Nanobody variants against bacterial protein-L-isoaspartate O-methyltransferase

The target was a bacterial protein-L-isoaspartate O-methyltransferase, or possibly one domain of it: MTELLTLTPESRVLEIGTGSGYQTAILAHLVHHVCSVERIKSLQWQARRRLKQLDLHNVSTRHGDGWQGWQARAPFDAIIVTAAPPEIPTALLAQLDDEGVLVLPVGEEHQFLKRIRRRGNEFIIDTVEAVRFVPLVKGGAGLRPGLFQVFFA

The starting nanobody, numbered sequentially rather than by an antibody scheme, was: EVQLVESGGGVVQPGGSLRLSCAASGFTFSKYSMEWVRQAPGKGPEWVSSINADGTLTLYADSVKGRFTISRDNSKNTLYLQMNSLRPEDTALYYCARGDGGRGIYISNSPDYSSQGTLVTVSS

The two are predicted to dock like this:
Amino acid sequence: MTELLTLTPESRVLEIGTGSGYQTAILAHLVHHVCSVERIKSLQWQARRRLKQLDLHNVSTRHGDGWQGWQARAPFDAIIVTAAPPEIPTALLAQLDDEGVLVLPVGEEHQFLKRIRRRGNEFIIDTVEAVRFVPLVKGGAGLRPGLFQVFFA
Amino acid sequence: EVQLVESGGGVVQPGGSLRLSCAASGFTFSKYSMEWVRQAPGKGPEWVSSINADGTLTLYADSVKGRFTISRDNSKNTLYLQMNSLRPEDTALYYCARGDGGRGIYISNSPDYSSQGTLVTVSS
């Protein structure tokens, strides 16, 4: 997924689904700044602690609704989503900078990884491959998934 | 009952243009995203383009970018696809489909069509 984002050291990245913080840490070594949103408060706290232990200072984490992105920090050069919504969240499209790239799985029973490039108010979509991710759930509910899928293998 | 009726297909030469229409009824058209999907002979369905409910955001497959333009007229409950610079590989049966009324834009390669579609043939 990360290679599809066309990242540079100057990139400002939004990650939806912080999880364990593993992907977040990789992004932080590659880009200018990472903003990461986690729906599950206990996971957000654990990931924040791990990122601090790794001495990564270019990361902001937040407990929140992944469908809303992070408007206060928008726009972003790249957005990566690690859970599958049934449709493309319009808030995430709106928070891409011009020429920005969004990579996300989309679907329910049949999920496909999409790479979306912004060109003004138009978005160009490439379907990369069939995938299976956990659903992107609306809201900031406190339910913990407890599945290894929210932790990197 | 939701009804979607496509029209405007035909036979054109490579480089030609066509404008497809989709007349919608049986639902509040302005509340839903809409999409065009095509199916070439012997192939599965391929998503082409989507547009959000108020028409402010448009999405295109890479294969049609710069050649196709999706639009809608919510006062007429009609979806459009302007197709320019047509190629033989654009030959397909074209369908419109209703998306979701939520906070997203639906894109689907669903094979479950309730309409006849409109045939576009690009050949010399």

All structures and changes in binding described here were computed, and none was measured.

The first round put histidine in place of the binder's Gly104, whose backbone hydrogen-bonded to Glu87 in a target loop. With this mutation, the predicted complex was far weaker than that of the starting design, which remained the baseline. The variant could not be placed reliably on the target, possibly because a ring did not fit where there had been no side chain.

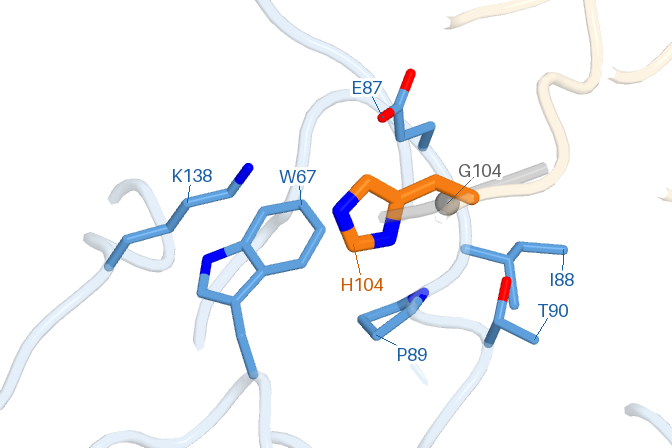
Histidine (orange) in place of Gly104 (gray), with target residues in blue, including Glu87, Ile88 and Pro89. Dashes in these pictures mark polar contacts in a single prediction; only those that persist from model to model count as bonds in the text.

Round two tried glutamate in place of Arg103, which formed a salt bridge with target Asp65, lay against Trp67 and the like-charged Lys138, and bonded to Thr90 through its backbone. The binder bearing it was predicted to perform like the baseline, and the mutation was dropped. Glutamate kept the Trp67 and Thr90 contacts, hydrogen-bonded to Gln68 and paired with Lys138, while binder Asp100 came away from target Glu87. One salt bridge may simply have made up for the other.

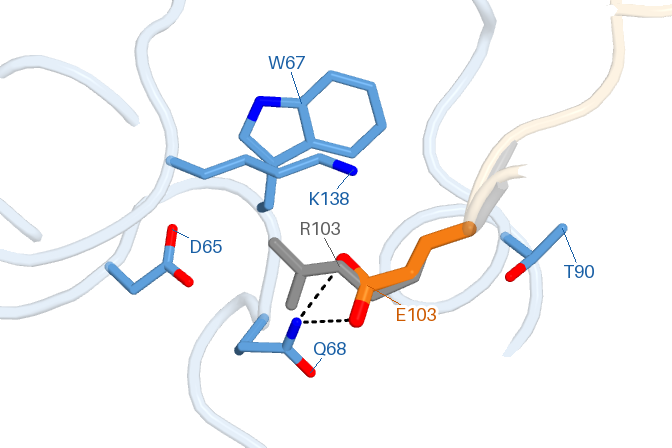
Glutamate in place of Arg103, with target Asp65, Trp67, Gln68, Thr90 and Lys138.

Round three put lysine in place of Thr58, a CDR2 residue paired backbone to backbone with Phe123 in a target strand. The computed verdict was strongly beneficial, and Lys58 entered the baseline. It kept that pairing and added a backbone bond to target Asn121, although binder Leu57 lost contact with target Thr90 and binder Gly104 with Glu87. Since the new bond involved only main-chain atoms, lysine may have helped through local backbone shape more than through charge.

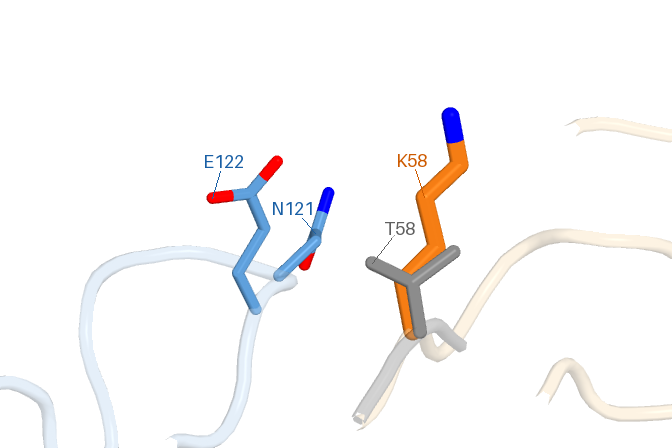
Lysine in place of Thr58, with target Asn121 and Glu122.

In round four, tryptophan stood in place of Ile105, whose backbone paired with that of target Ile88. Once it was introduced, the modelled complex was much weaker than the baseline. No dependable binding arrangement emerged, so crowding of the target loop by the large indole was only a plausible explanation.

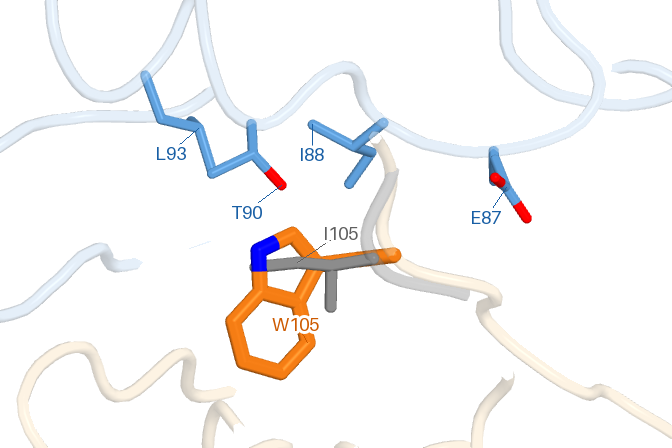
Tryptophan in place of Ile105, with target Glu87, Ile88, Thr90 and Leu93.

Round five tried serine in place of Asp100, which rested against target Glu87, another acidic residue. The binder bearing serine outperformed the baseline in the prediction, and the mutation was carried forward with Lys58. Ser100 hydrogen-bonded to Glu87, and the contacts of binder Leu57 with Thr90 and binder Gly104 with Glu87 returned. The likely gain came from exchanging charge repulsion for a small, neutral hydrogen-bond partner.

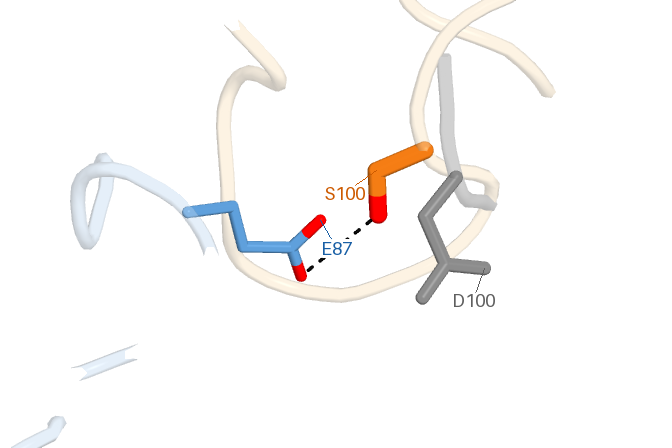
Serine in place of Asp100, with target Glu87.

Round six put tyrosine in place of Leu59, a CDR2 residue seated on the target's hydrophobic patch of Leu93, Phe123 and Ile125. The mutation was judged detrimental to predicted binding. Tyrosine reached the same residues, but nearby binder Leu57 left target Thr90 and Leu93 for Asn121. The larger ring seemed to have been accommodated at its neighbour's expense.

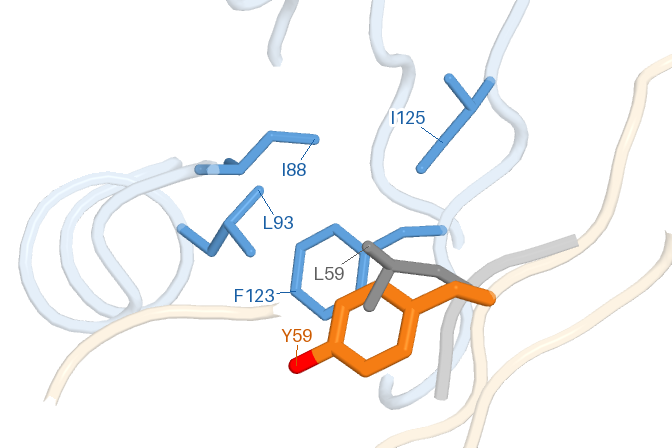
Tyrosine in place of Leu59, with target Ile88, Leu93, Phe123 and Ile125.

Round seven tested asparagine in place of Ile105, which by then leaned on target Thr90 as well as pairing with Ile88. With asparagine there, the complex was predicted to be far weaker than the baseline. Its geometry was too uncertain to assign contacts, but a short polar amide was presumably a poor substitute for isoleucine's nonpolar surface.

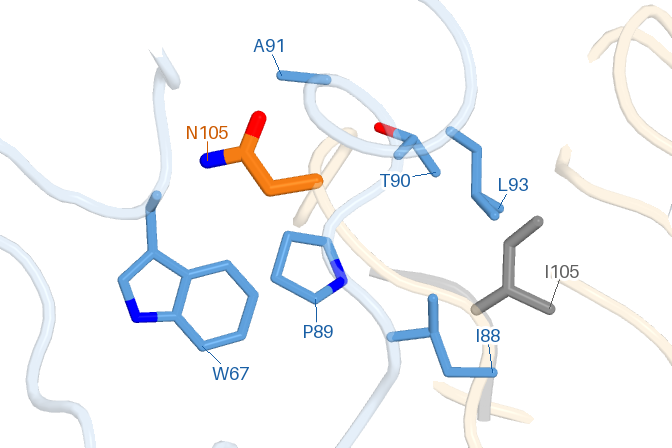
Asparagine in place of Ile105, laid onto the earlier design's pose, with target Ile88, Pro89, Thr90 and Leu93.

Round eight placed serine at the binder's Gly104, whose backbone was again bonded to target Glu87. This binder was predicted to underperform the baseline by a wide margin. Serine both touched Glu87 and hydrogen-bonded to it, so the contacts did not explain the loss. The position may have required a backbone conformation that glycine adopts more easily than other residues.

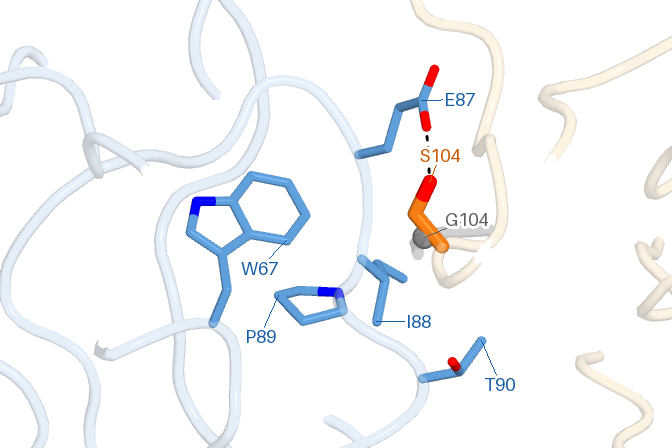
Serine in place of Gly104, with target Trp67, Glu87, Ile88, Pro89 and Thr90.

Round nine put tryptophan in place of Leu59, on the patch formed by target Leu93, Phe123 and Ile125. The computed verdict was severely detrimental. The model settled on no trustworthy placement for the binder. As with tyrosine, an aromatic side chain was probably too bulky for the space that leucine filled.

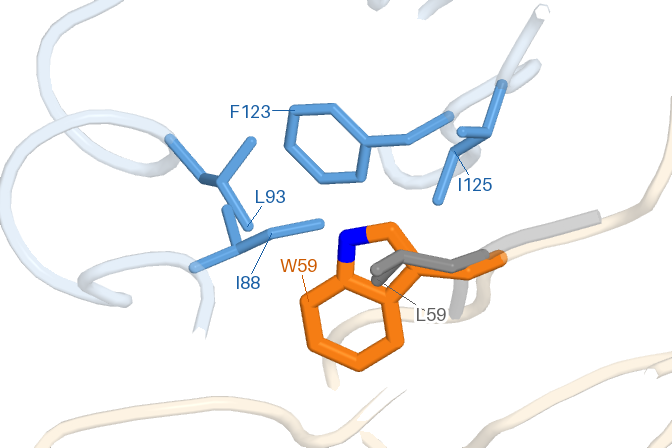
Tryptophan in place of Leu59, with target Ile88, Leu93, Phe123 and Ile125.

In round ten, asparagine took the place of Gly104, the backbone partner of target Glu87. The resulting complex was modelled as far weaker than the baseline, and its structure was uncertain. Asparagine can often stand in for glycine in turns, so this result, alongside histidine and serine, suggested very little tolerance for any side chain here.

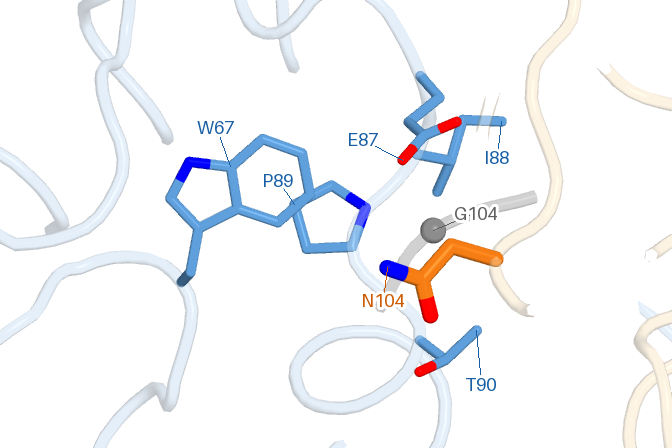
Asparagine in place of Gly104, laid onto the earlier design's pose, with target Trp67, Glu87, Ile88, Pro89 and Thr90.

Round eleven tried isoleucine in place of Leu59, which contacted target Leu93, Phe123 and Ile125. The binder bearing it fell far short of the baseline in predicted binding. Isoleucine kept those contacts, but adjacent binder Lys58 lost its backbone bond to target Asn121. Branching close to the backbone may have disturbed the local fit, though the contacts hardly accounted for so large a drop.

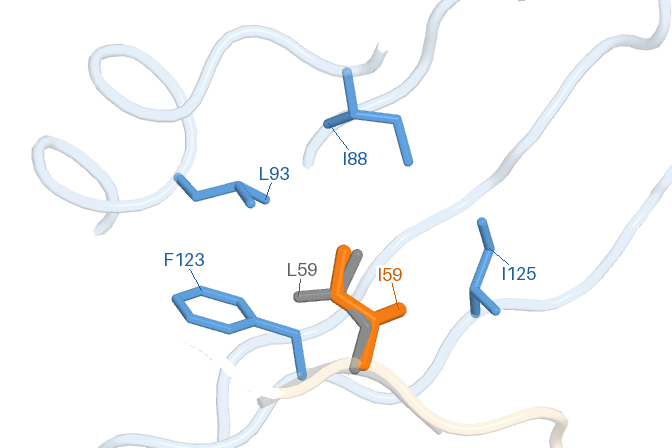
Isoleucine in place of Leu59, with target Ile88, Leu93, Phe123 and Ile125.

Round twelve put arginine in place of Tyr106, which only grazed target Pro86 and Glu87. The prediction rated it beneficial, and Arg106 joined Lys58 and Ser100 in the baseline. Arginine made only glancing contact with Glu87, and binder Gly104 lost its bond to that residue, so direct contacts did not explain the gain. Longer-range attraction to the acidic side chain was one possibility.

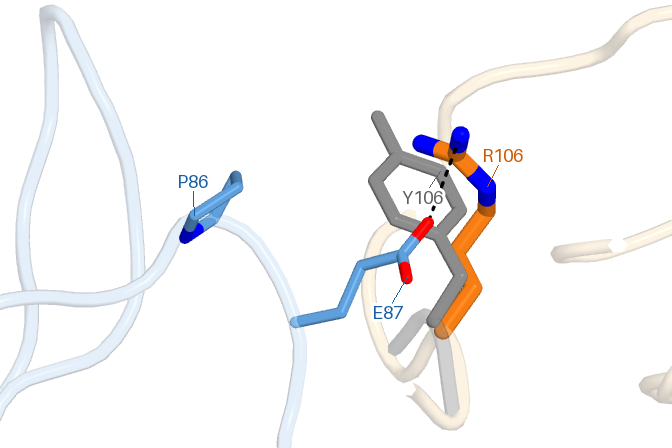
Arginine in place of Tyr106, with target Pro86 and Glu87.

Round thirteen tested asparagine in place of Thr56, a CDR2 residue just within reach of target Asn121. With the mutation, the predicted complex was about as tight as before, and threonine stayed. Asparagine was similarly peripheral, and binder Leu57 lost contact with target Leu93. An exchange of small polar residues at the rim probably had little to act on.

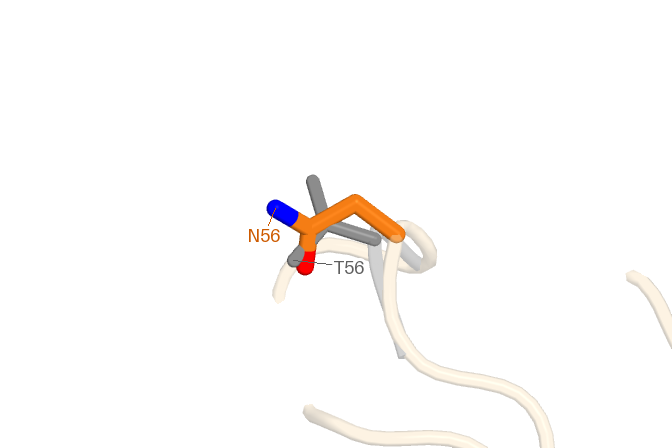
Asparagine in place of Thr56, with no target residue close enough to be drawn.

Round fourteen put histidine in place of Ile105, which paired with target Ile88 and rested on Thr90. The binder bearing histidine greatly underperformed the baseline in the model. It kept these contacts, added a hydrogen bond to Thr90 and reached Leu93, while binder Leu57 lost its own contact with Leu93. The contacts alone did not explain the drop; together with tryptophan and asparagine, it suggested a need for an aliphatic side chain of moderate size.

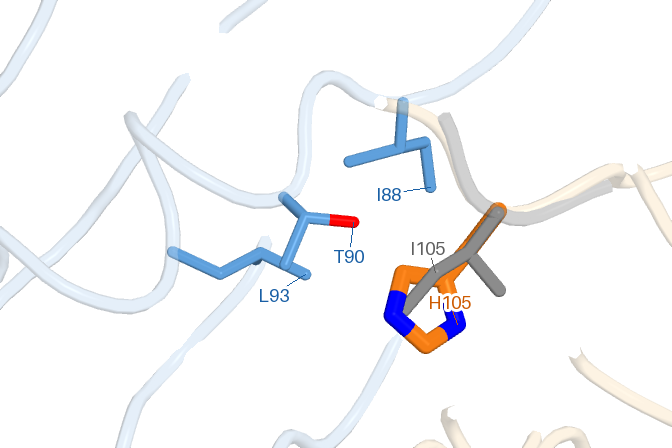
Histidine in place of Ile105, with target Ile88, Thr90 and Leu93.

Round fifteen tried valine in place of Ile107, which lay against target Ile88, Lys114 and Ile125. The computed verdict was inconsequential, and isoleucine was retained. The shorter valine reached only Ile88, suggesting that a compact nonpolar contact there was enough.

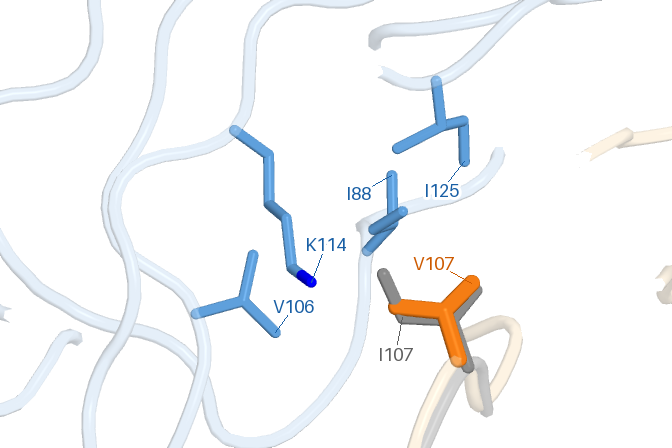
Valine in place of Ile107, with target Ile88, Val106, Lys114 and Ile125.

Round sixteen put glutamine in place of Arg103, then salt-bridged to target Asp65, resting on Trp67 and bonded through its backbone to Thr90. With glutamine, the modelled complex was essentially no tighter or weaker, so the baseline stood. The Trp67 and Thr90 contacts survived, a hydrogen bond to Gln68 replaced the salt bridge, and binder Ile107 slipped off target Ile125. The positive charge appeared dispensable.

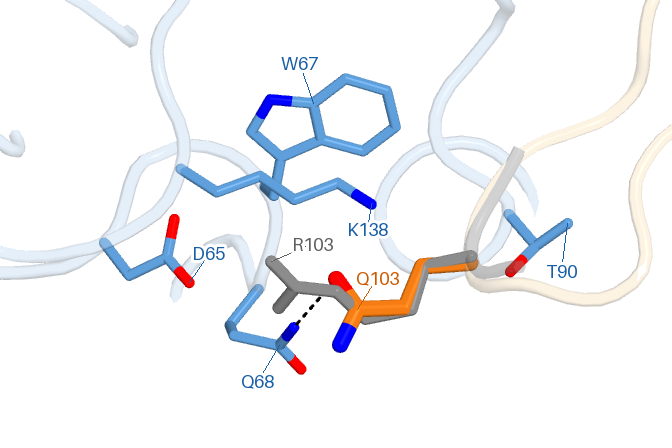
Glutamine in place of Arg103, with target Asp65, Trp67, Gln68, Thr90 and Lys138.

Round seventeen tested valine in place of the same Arg103, with its contacts to target Asp65, Trp67 and Thr90. This binder was expected to perform like the baseline and was not adopted. Valine formed no salt bridge but still touched Trp67 and kept the backbone bonding to Thr90. Every residue tried here shared those features, which likely made up the position's main contribution.

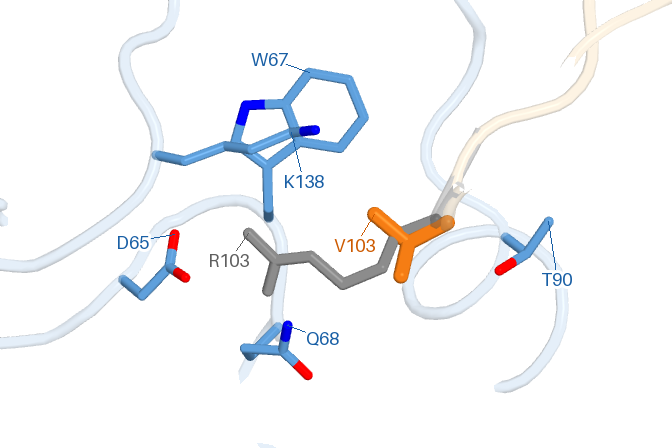
Valine in place of Arg103, with target Asp65, Trp67, Gln68, Thr90 and Lys138.

Round eighteen put tyrosine in place of Ile107, amid target Ile88, Lys114 and Ile125. It was judged highly detrimental to predicted binding relative to the baseline. Tyrosine lay along Lys114 and hydrogen-bonded to it and to target Thr127, but gave up Ile88 and Ile125. The polar bonds apparently could not replace the hydrophobic contact with Ile88, which valine had preserved.

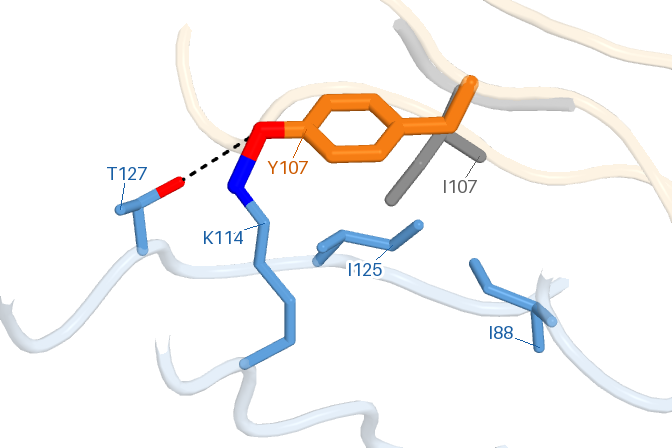
Tyrosine in place of Ile107, with target Ile88, Lys114, Ile125 and Thr127.

The best design overall carried Lys58, Ser100 and Arg106. It was predicted to bind far better than the start, with a confidently modelled interface, and its sequence was: EVQLVESGGGVVQPGGSLRLSCAASGFTFSKYSMEWVRQAPGKGPEWVSSINADGTLKLYADSVKGRFTISRDNSKNTLYLQMNSLRPEDTALYYCARGSGGRGIRISNSPDYSSQGTLVTVSS

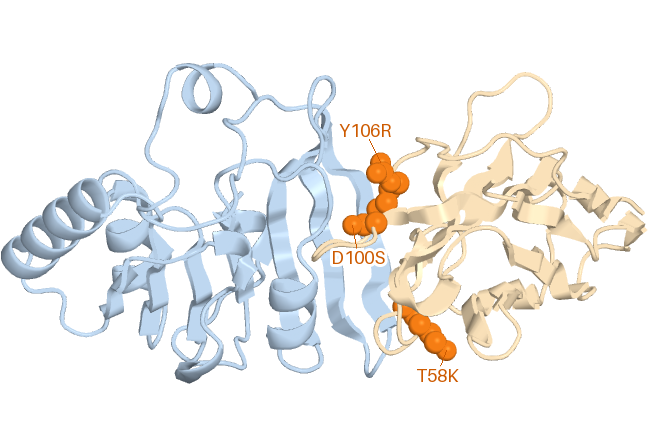
The whole final complex, with the target pale blue, the binder pale orange and the side chains that differ from the start as orange spheres.

The predictions favored a binder that held two parts of this target. Along the strand from target Glu122 to Ile125, binder Lys58, Tyr60 and Asp62 supplied backbone hydrogen bonds, and Asp62 also formed a salt bridge with target Arg117. Binder Trp47, Leu57 and Leu59 covered the hydrophobic surface of target Leu93, Phe123 and Ile125. Position 59 favored leucine over both aromatics and isoleucine. Position 58 strongly favored lysine over threonine, although its added bond to Asn121 was absent from the final model and the reason remained uncertain.

Around the target loop containing Glu87 and Ile88, the predictions favored a small neutral hydrogen-bond partner at binder position 100, glycine at 104, isoleucine at 105, arginine over tyrosine at 106, and isoleucine or valine at 107. Position 103 accepted varied side chains, all of which kept the contacts with target Trp67 and Thr90, and position 56 accepted threonine or asparagine. The choices to avoid, as modelled, were an acidic residue pressed against Glu87, a side chain at 104, polar or aromatic replacements at 105, and a bulky ring at 59 or 107, even where these offered extra hydrogen bonds.